Side-chain preferences of a nanobody modelled against a bacterial DUF370 protein

An aspartate set among the hydrophobic residues of a strand was the most distinctive feature of the site studied on the target, a bacterial DUF370 domain-containing protein. Nearby lay a helix bearing a tyrosine and a lysine, and a loop with consecutive prolines. All structures and binding outcomes described here were predicted by computation, and none was measured.

Target sequence: MYLHLGNNYVIKNSEIIGIFDIRNKRTNLYRLFLKPQLGTSKVLDLTDAYPPASCIVTSDKIILSGISSKTLMNR

Starting nanobody (VHH) sequence: QLQLVESGGGLVQAGGSLRLSCTASGSTYKMGWFRQGPGKEREFVAVIGSADGKIYYVDSVKGRFTISRDNAKNTLYLQMNSLKSEDTAVYYCAAMSVDNLGEYYWGKGTRVTVSS

Structure prediction before any mutation:
């Protein structure tokens, strides 16, 4: 089963560790996990010009998507 | 709060060149340029990523405009060559803060007028 993350990028559901809303910047996910890794090769940014709404965590990548976590989880 | 100050706008003849600059007051993730022409909605022009340096342009400016950034000066540039009357707009610097990923902060804009 595949999930479409935007920008023609698809991923196997079995590779996904978690899908998280990143719009709340006060969370430990954002402050302690995501923010220190922004701008590194761990982050794959699919959003081009648009603001990211969610991150999808896999074993080796953090994927930024313009699609909300709520929308991704309902697909 | 991230503050953005643009400069370099002006009046230029078609076929001419301008260089826009934008200085940011804090740490940025993505930076870019948007523009709003007369009677139009604000549209994307170009964006450049933080450390990965990924660049995206709207098709209408590819080959004519060059976005770059100087991370040491926290400054974003837009070199605009071969300007056309369609490029007439207020150009806005835009940036995402690493502290507030998910929305752009906007400058006041700098006006570019291309005369024929």

Residues were numbered sequentially along each chain, without an antibody numbering scheme. In the starting model the target's aspartate, Asp45, formed a hydrogen bond with binder Tyr29 and a salt bridge with binder Lys30. Each mutant was made from, and compared with, the best design so far, termed the parent.

The first mutant carried tryptophan in place of both Val47 and Tyr56, and isoleucine in place of Val98. On the target, Val47 had touched Ala49, Tyr56 had hydrogen-bonded to Asp48, and Val98 had rested on Leu38 with its backbone bonded to Tyr30. This binder was expected to bind less avidly than the parent. No reliable pose emerged, so crowding by the bulky tryptophans remained a conjecture.

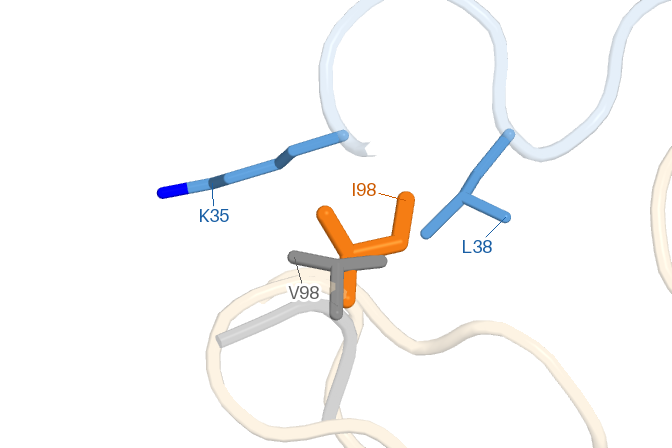
Isoleucine in place of Val98, with the old side chain in gray, the new one in orange, and target Lys35 and Leu38 in blue. Dashes in these pictures mark polar contacts in a single prediction; only those that persist from model to model count as bonds in the text.

Leucine in place of Met96 altered a residue lying against target Pro51 and Pro52. Predicted affinity improved greatly, and the mutant became the parent. Leu96 touched only Pro51, but binder Asn100 gained contact with target Lys25 and a backbone hydrogen bond to Tyr30, while binder Val47 left Ala49. The less flexible leucine may have settled the surrounding binder loop against the target.

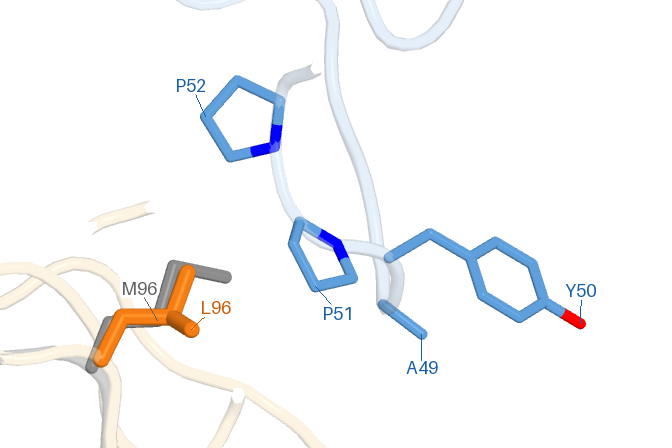
Leucine in place of Met96, beside target Ala49, Tyr50, Pro51 and Pro52.

Phenylalanine was then put in place of Ala51, which had touched target Gly39. Against the parent, this mutant was modelled as binding more tightly, and the edit was kept. The ring reached target Leu38 as well as Gly39, probably burying nonpolar surface that a methyl group could not cover.

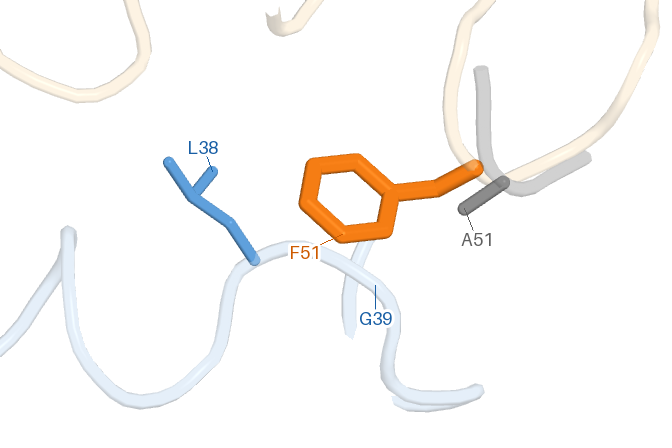
Phenylalanine in place of Ala51, beside target Leu38 and Gly39.

The next mutant had glycine in place of Lys54, phenylalanine in place of Tyr104 and arginine in place of Tyr105. Lys54 had grazed target Asp45, and Tyr105 had no stable partner, whereas Tyr104 had lain against target Ala49 and Pro51 and hydrogen-bonded to the Ala49 backbone. Together the edits worsened predicted binding sharply and were dropped. Phe104 kept the packing and added target Tyr50 but lacked the hydrogen bond, and neither Gly54 nor Arg105 made steady contact. The missing hydroxyl was a plausible cause, though it was not isolated.

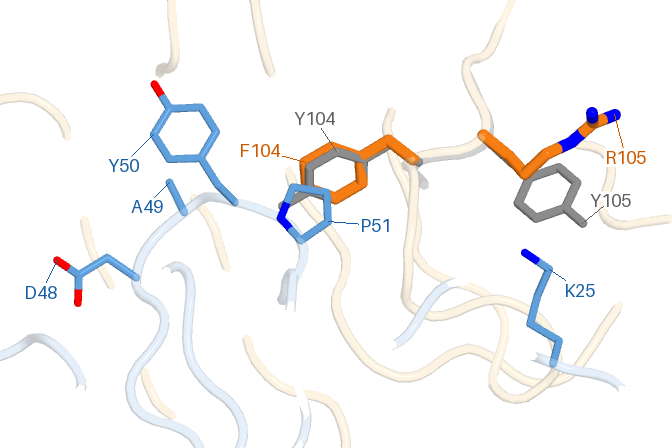
Phenylalanine in place of Tyr104 and arginine in place of Tyr105, with target Lys25 and Asp48 to Pro51.

Lysine in place of Tyr104 changed only that partner of target Ala49 and Pro51. Modelled engagement faded greatly, and the parent stood. Lys104 touched Pro51 alone, and a hydrogen bond gained between binder Tyr56 and target Asp48 did not compensate. The position appeared to need tyrosine's combination of a flat ring and a hydroxyl able to reach the target backbone.

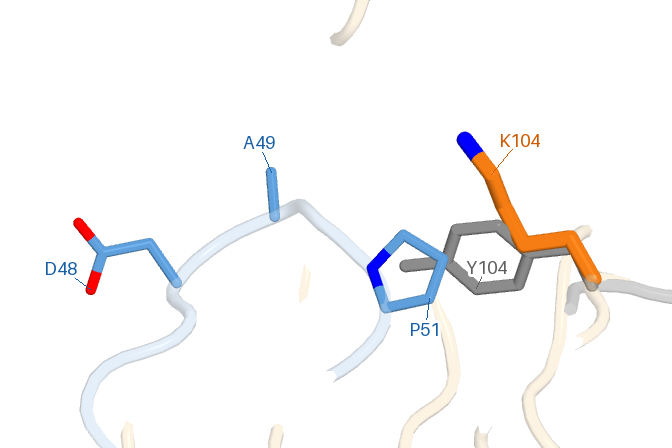
Lysine in place of Tyr104, beside target Asp48, Ala49 and Pro51.

Tyrosine in place of Val98, aspartate in place of Asn100 and serine in place of Gly102 came together. Val98 and Asn100 had touched target Leu38 and Lys25 respectively, each bonding through its backbone to Tyr30, while Gly102 had skimmed Arg23 and the prolines. Predicted binding improved, and all three edits were carried forward. Tyr98 and Asp100 kept their predecessors' contacts, and Ser102 settled against Arg23. Elsewhere, binder Val47, Phe51 and Tyr56 gained target Asp48, Thr40 and Asn7 respectively, although contacts with target Leu64 and the Asp48 backbone lapsed. A negative charge near Lys25 may have helped, but no single edit could be credited.

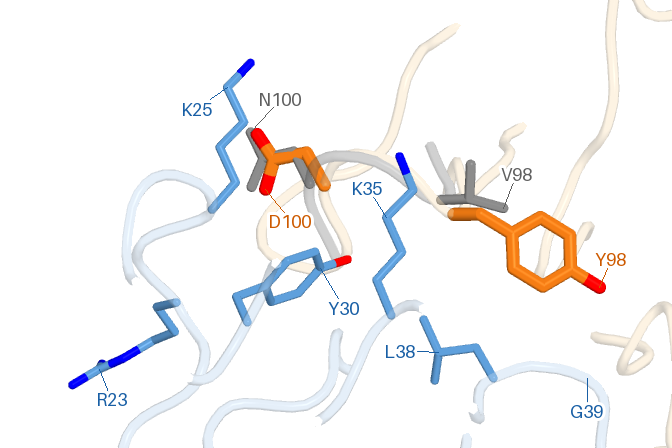
Tyrosine in place of Val98 and aspartate in place of Asn100, with target Arg23, Lys25, Tyr30, Lys35, Leu38 and Gly39.

Aspartate in place of binder Lys30 reversed the charge of a residue that had paired with target Asp45 and hydrogen-bonded to Thr47. The mutant was expected to bind far less avidly than the parent and was discarded. It could not be placed with confidence, but exchanging a salt bridge for repulsion between carboxylates was the likely explanation.

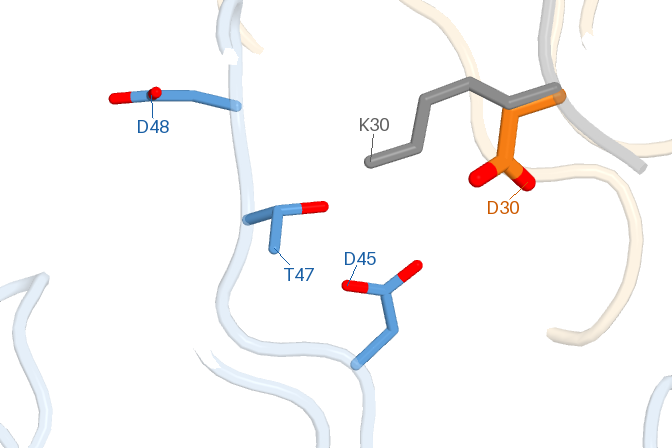
Aspartate in place of Lys30, overlaid on the parent's pose, with target Asp45, Thr47 and Asp48.

Another mutant carried tryptophan in place of both Asp100 and Glu103, and methionine in place of Leu101. On the target, Asp100 had touched Lys25, Glu103 had brushed Pro51, and Leu101 had nestled among Tyr30, Leu38 and Pro52. The backbones of Asp100 and Leu101 had also bonded to Tyr30. Computed affinity declined steeply from that of the parent, which was retained. No dependable pose was obtained. The large rings or the loss of leucine's shape may have disturbed a closely fitted loop.

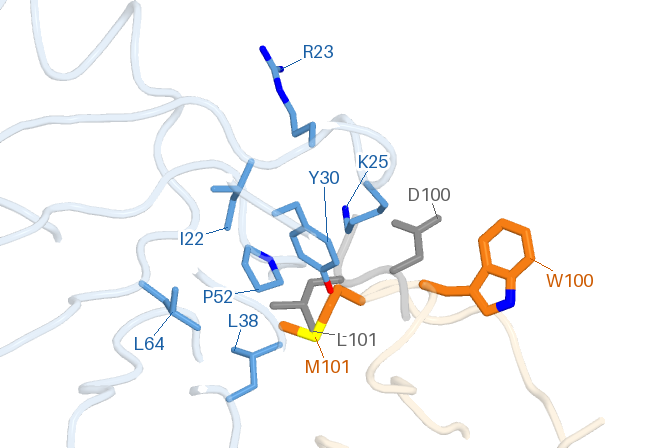
Methionine in place of Leu101 and tryptophan in place of Asp100, with target residues including Lys25, Tyr30, Leu38 and Pro52.

Threonine in place of Ser102 added a methyl group to a residue resting on target Arg23. Against the parent, the mutant was predicted to bind more weakly, and it was set aside. Thr102 still touched Arg23, while binder Tyr98 gained target Gly39 and binder Tyr29 lost target Leu38. These shifts suggested that the branched side chain had nudged the loop.

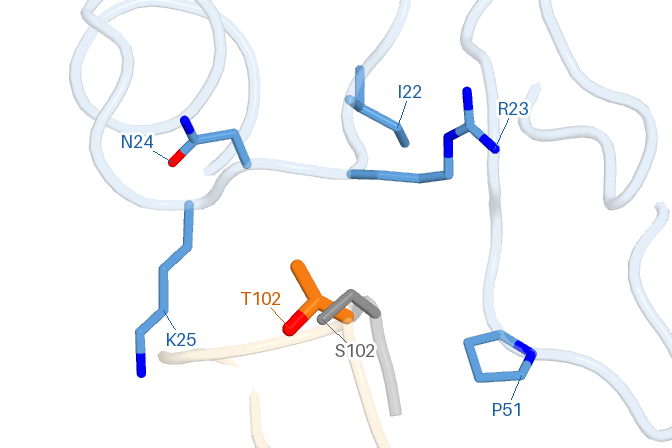
Threonine in place of Ser102, with target Ile22 to Lys25 and Pro51.

Threonine in place of Asp52 was combined with isoleucine in place of Leu96 and tyrosine in place of Glu103. Asp52 had sat near the like charge of target Asp45, and Leu96 had packed against target Pro51, which Glu103 only grazed. The combination worsened modelled binding greatly and was not kept. Thr52 made no steady contact, and the other two touched Pro51 much as before. Binder Tyr98 gained target Lys35 and binder Lys30 regained the Asp48 backbone, but binder Val47 and Phe51 left Asp48 and Thr40, and Tyr56 lost its bond to Asn7. Any relief of repulsion was apparently outweighed.

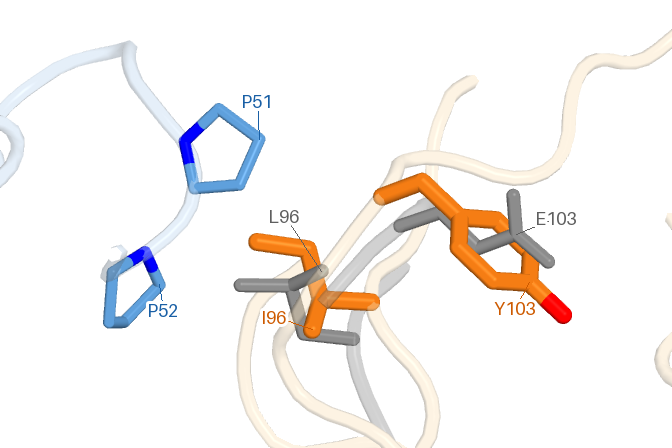
Isoleucine in place of Leu96 and tyrosine in place of Glu103, beside target Pro51 and Pro52.

Arginine in place of Lys54 preserved the charge of a residue in marginal contact with target Leu44 and Asp45. Predicted engagement remained about steady, and the parent stayed. Arg54 was equally peripheral, which probably explained the tolerance. New packing on target Leu46, Asp48 and Ala49 may have offset the hydrogen bonds lost by binder Tyr56 and Tyr104.

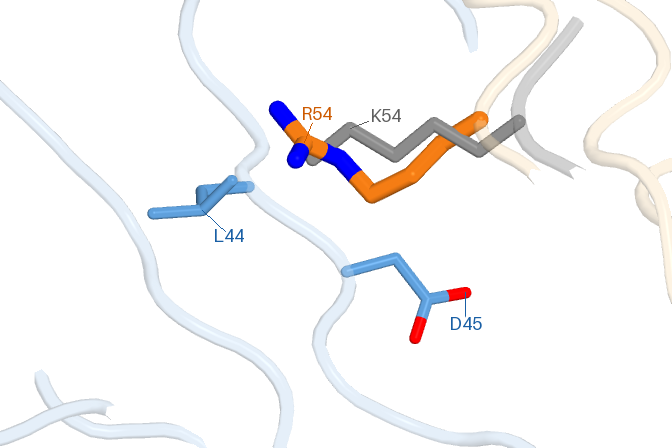
Arginine in place of Lys54, beside target Leu44 and Asp45.

Asparagine was put in place of Tyr56, which had lain against target Asn7 and Asp48 and hydrogen-bonded to the former. Computed binding was essentially unchanged, and the edit was not adopted. Asn56 touched only Asp48, implying that the contact with Asn7 contributed little.

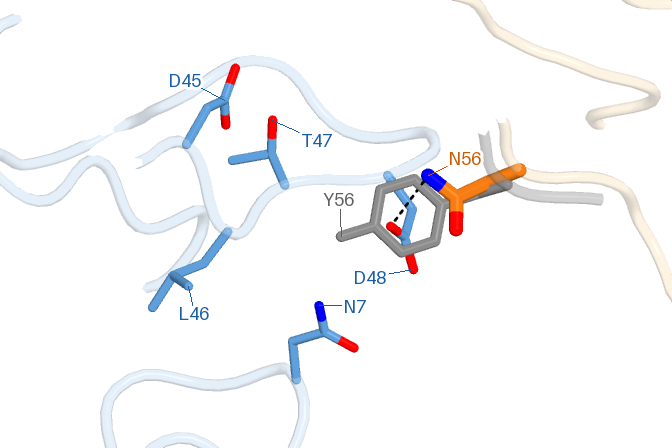
Asparagine in place of Tyr56, with target Asn7 and Asp45 to Asp48.

Methionine in place of Lys54, glutamine in place of Asp99 and isoleucine in place of Glu103 followed. Asp99 had formed a salt bridge with target Lys35, whereas Lys54 had only skirted target Leu44 and Asp45, and Glu103 target Pro51. This binder was expected to bind far less avidly than the parent and was dropped. Met54 packed against Leu44 and Asp45, Ile103 had no stable partner, and Gln99 held Lys35 by a hydrogen bond alone. Losing the charge pair may have been costly, although other contacts also shifted, including the loss of binder Tyr104's bond to target Ala49.

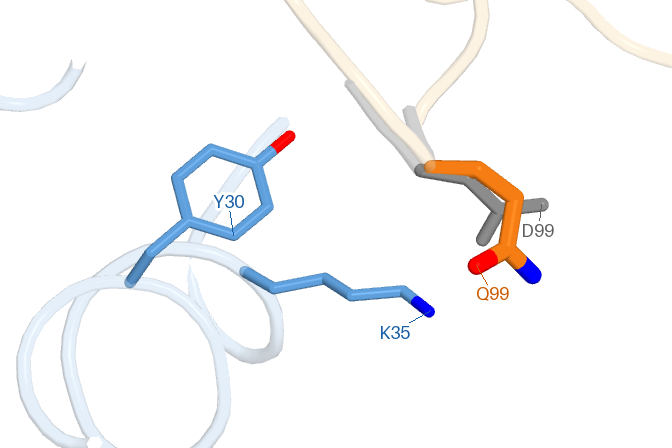
Glutamine in place of Asp99, beside target Tyr30 and Lys35.

Tyrosine in place of Ser102 again changed the partner of target Arg23. Predicted affinity declined, and serine was retained. Tyr102 touched target Pro51 as well as Arg23, so the contacts did not explain the result. Taken with the threonine mutant, it suggested limited room at this position.

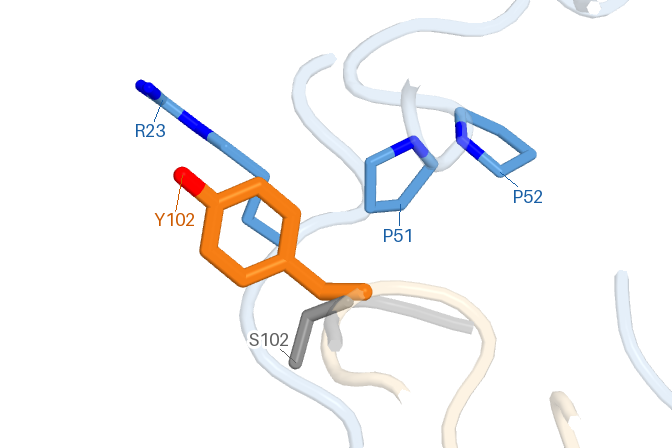
Tyrosine in place of Ser102, beside target Arg23, Pro51 and Pro52.

A further mutant had isoleucine in place of Leu96, valine in place of Tyr98 and arginine in place of Glu103. Leu96 and, faintly, Glu103 had touched target Pro51, while Tyr98 had engaged target Leu38 and Tyr30. The edits worsened computed binding and were not carried forward. Each new residue kept the old contacts, but despite gains elsewhere, binder Val47, Phe51 and Tyr56 lost the same interactions as in the earlier Ile96 mutant. Branching close to the backbone at position 96 may have shifted the pose, though neither mutant isolated it.

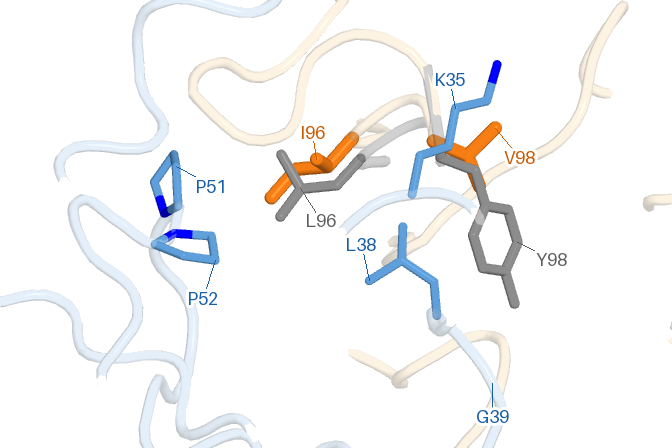
Valine in place of Tyr98 and isoleucine in place of Leu96, with target Lys35, Leu38, Gly39, Pro51 and Pro52.

Phenylalanine in place of Lys54 was joined by histidine in place of Tyr56 and glycine in place of Asp100. On the target, Lys54 had grazed Leu44 and Asp45, Tyr56 had met Asn7 and Asp48, and Asp100 had engaged Lys25 and Tyr30. The set worsened predicted binding severely, and the parent stood. Phe54 and His56 both lay against Asp48. Gly100 kept its backbone bond to Tyr30 but left Lys25, and binder Leu101 lost its own bond to Tyr30. Since single edits at positions 54 and 56 had been tolerated, a loop loosened by glycine was a reasonable but unproven explanation.

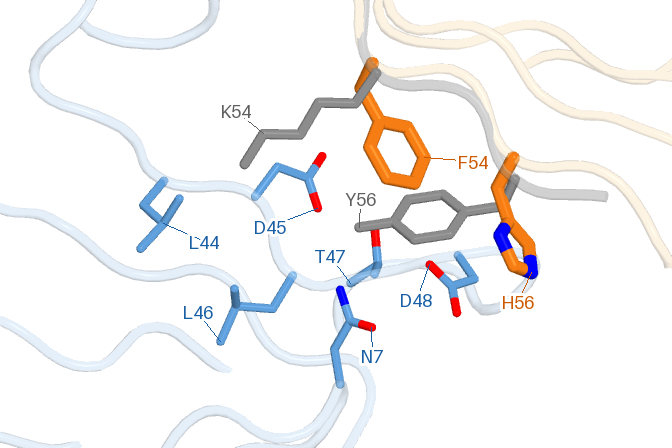
Histidine in place of Tyr56 and phenylalanine in place of Lys54, with target Asn7 and Leu44 to Asp48.

The best design overall carried phenylalanine in place of Ala51, leucine in place of Met96, tyrosine in place of Val98, aspartate in place of Asn100 and serine in place of Gly102. It was predicted to bind far better than the starting nanobody, and its interface was modelled with moderate confidence.

Final sequence: QLQLVESGGGLVQAGGSLRLSCTASGSTYKMGWFRQGPGKEREFVAVIGSFDGKIYYVDSVKGRFTISRDNAKNTLYLQMNSLKSEDTAVYYCAALSYDDLSEYYWGKGTRVTVSS

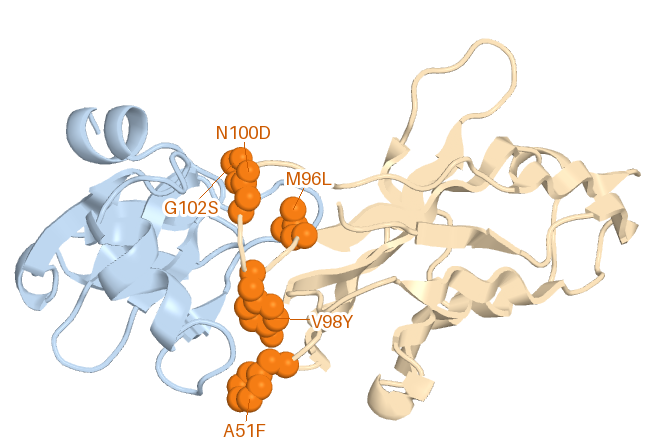
The whole final complex, with the target in pale blue, the binder in pale orange, and side chains that differ from the start as orange spheres.

The predictions favored a binder that met the target's charges with opposite ones, most clearly Lys30 against target Asp45 and, less certainly, Asp99 against target Lys35. They also favored leucine at binder position 96 against target Pro51, phenylalanine at position 51 over target Gly39, and tyrosine at position 104 against target Ala49 and Pro51. The preferred loop from position 98 to 102 bonded through its backbone to target Tyr30, with Asp100 beside target Lys25, Leu101 in a hydrophobic niche and a small serine against target Arg23. Binder positions 54 and 56 tolerated the single edits tried. The changes to avoid were an acid at position 30, lysine at 104, side chains larger than serine at 102 and, on the weaker evidence of combined edits, isoleucine at 96, phenylalanine at 104 and glycine or tryptophan at 100.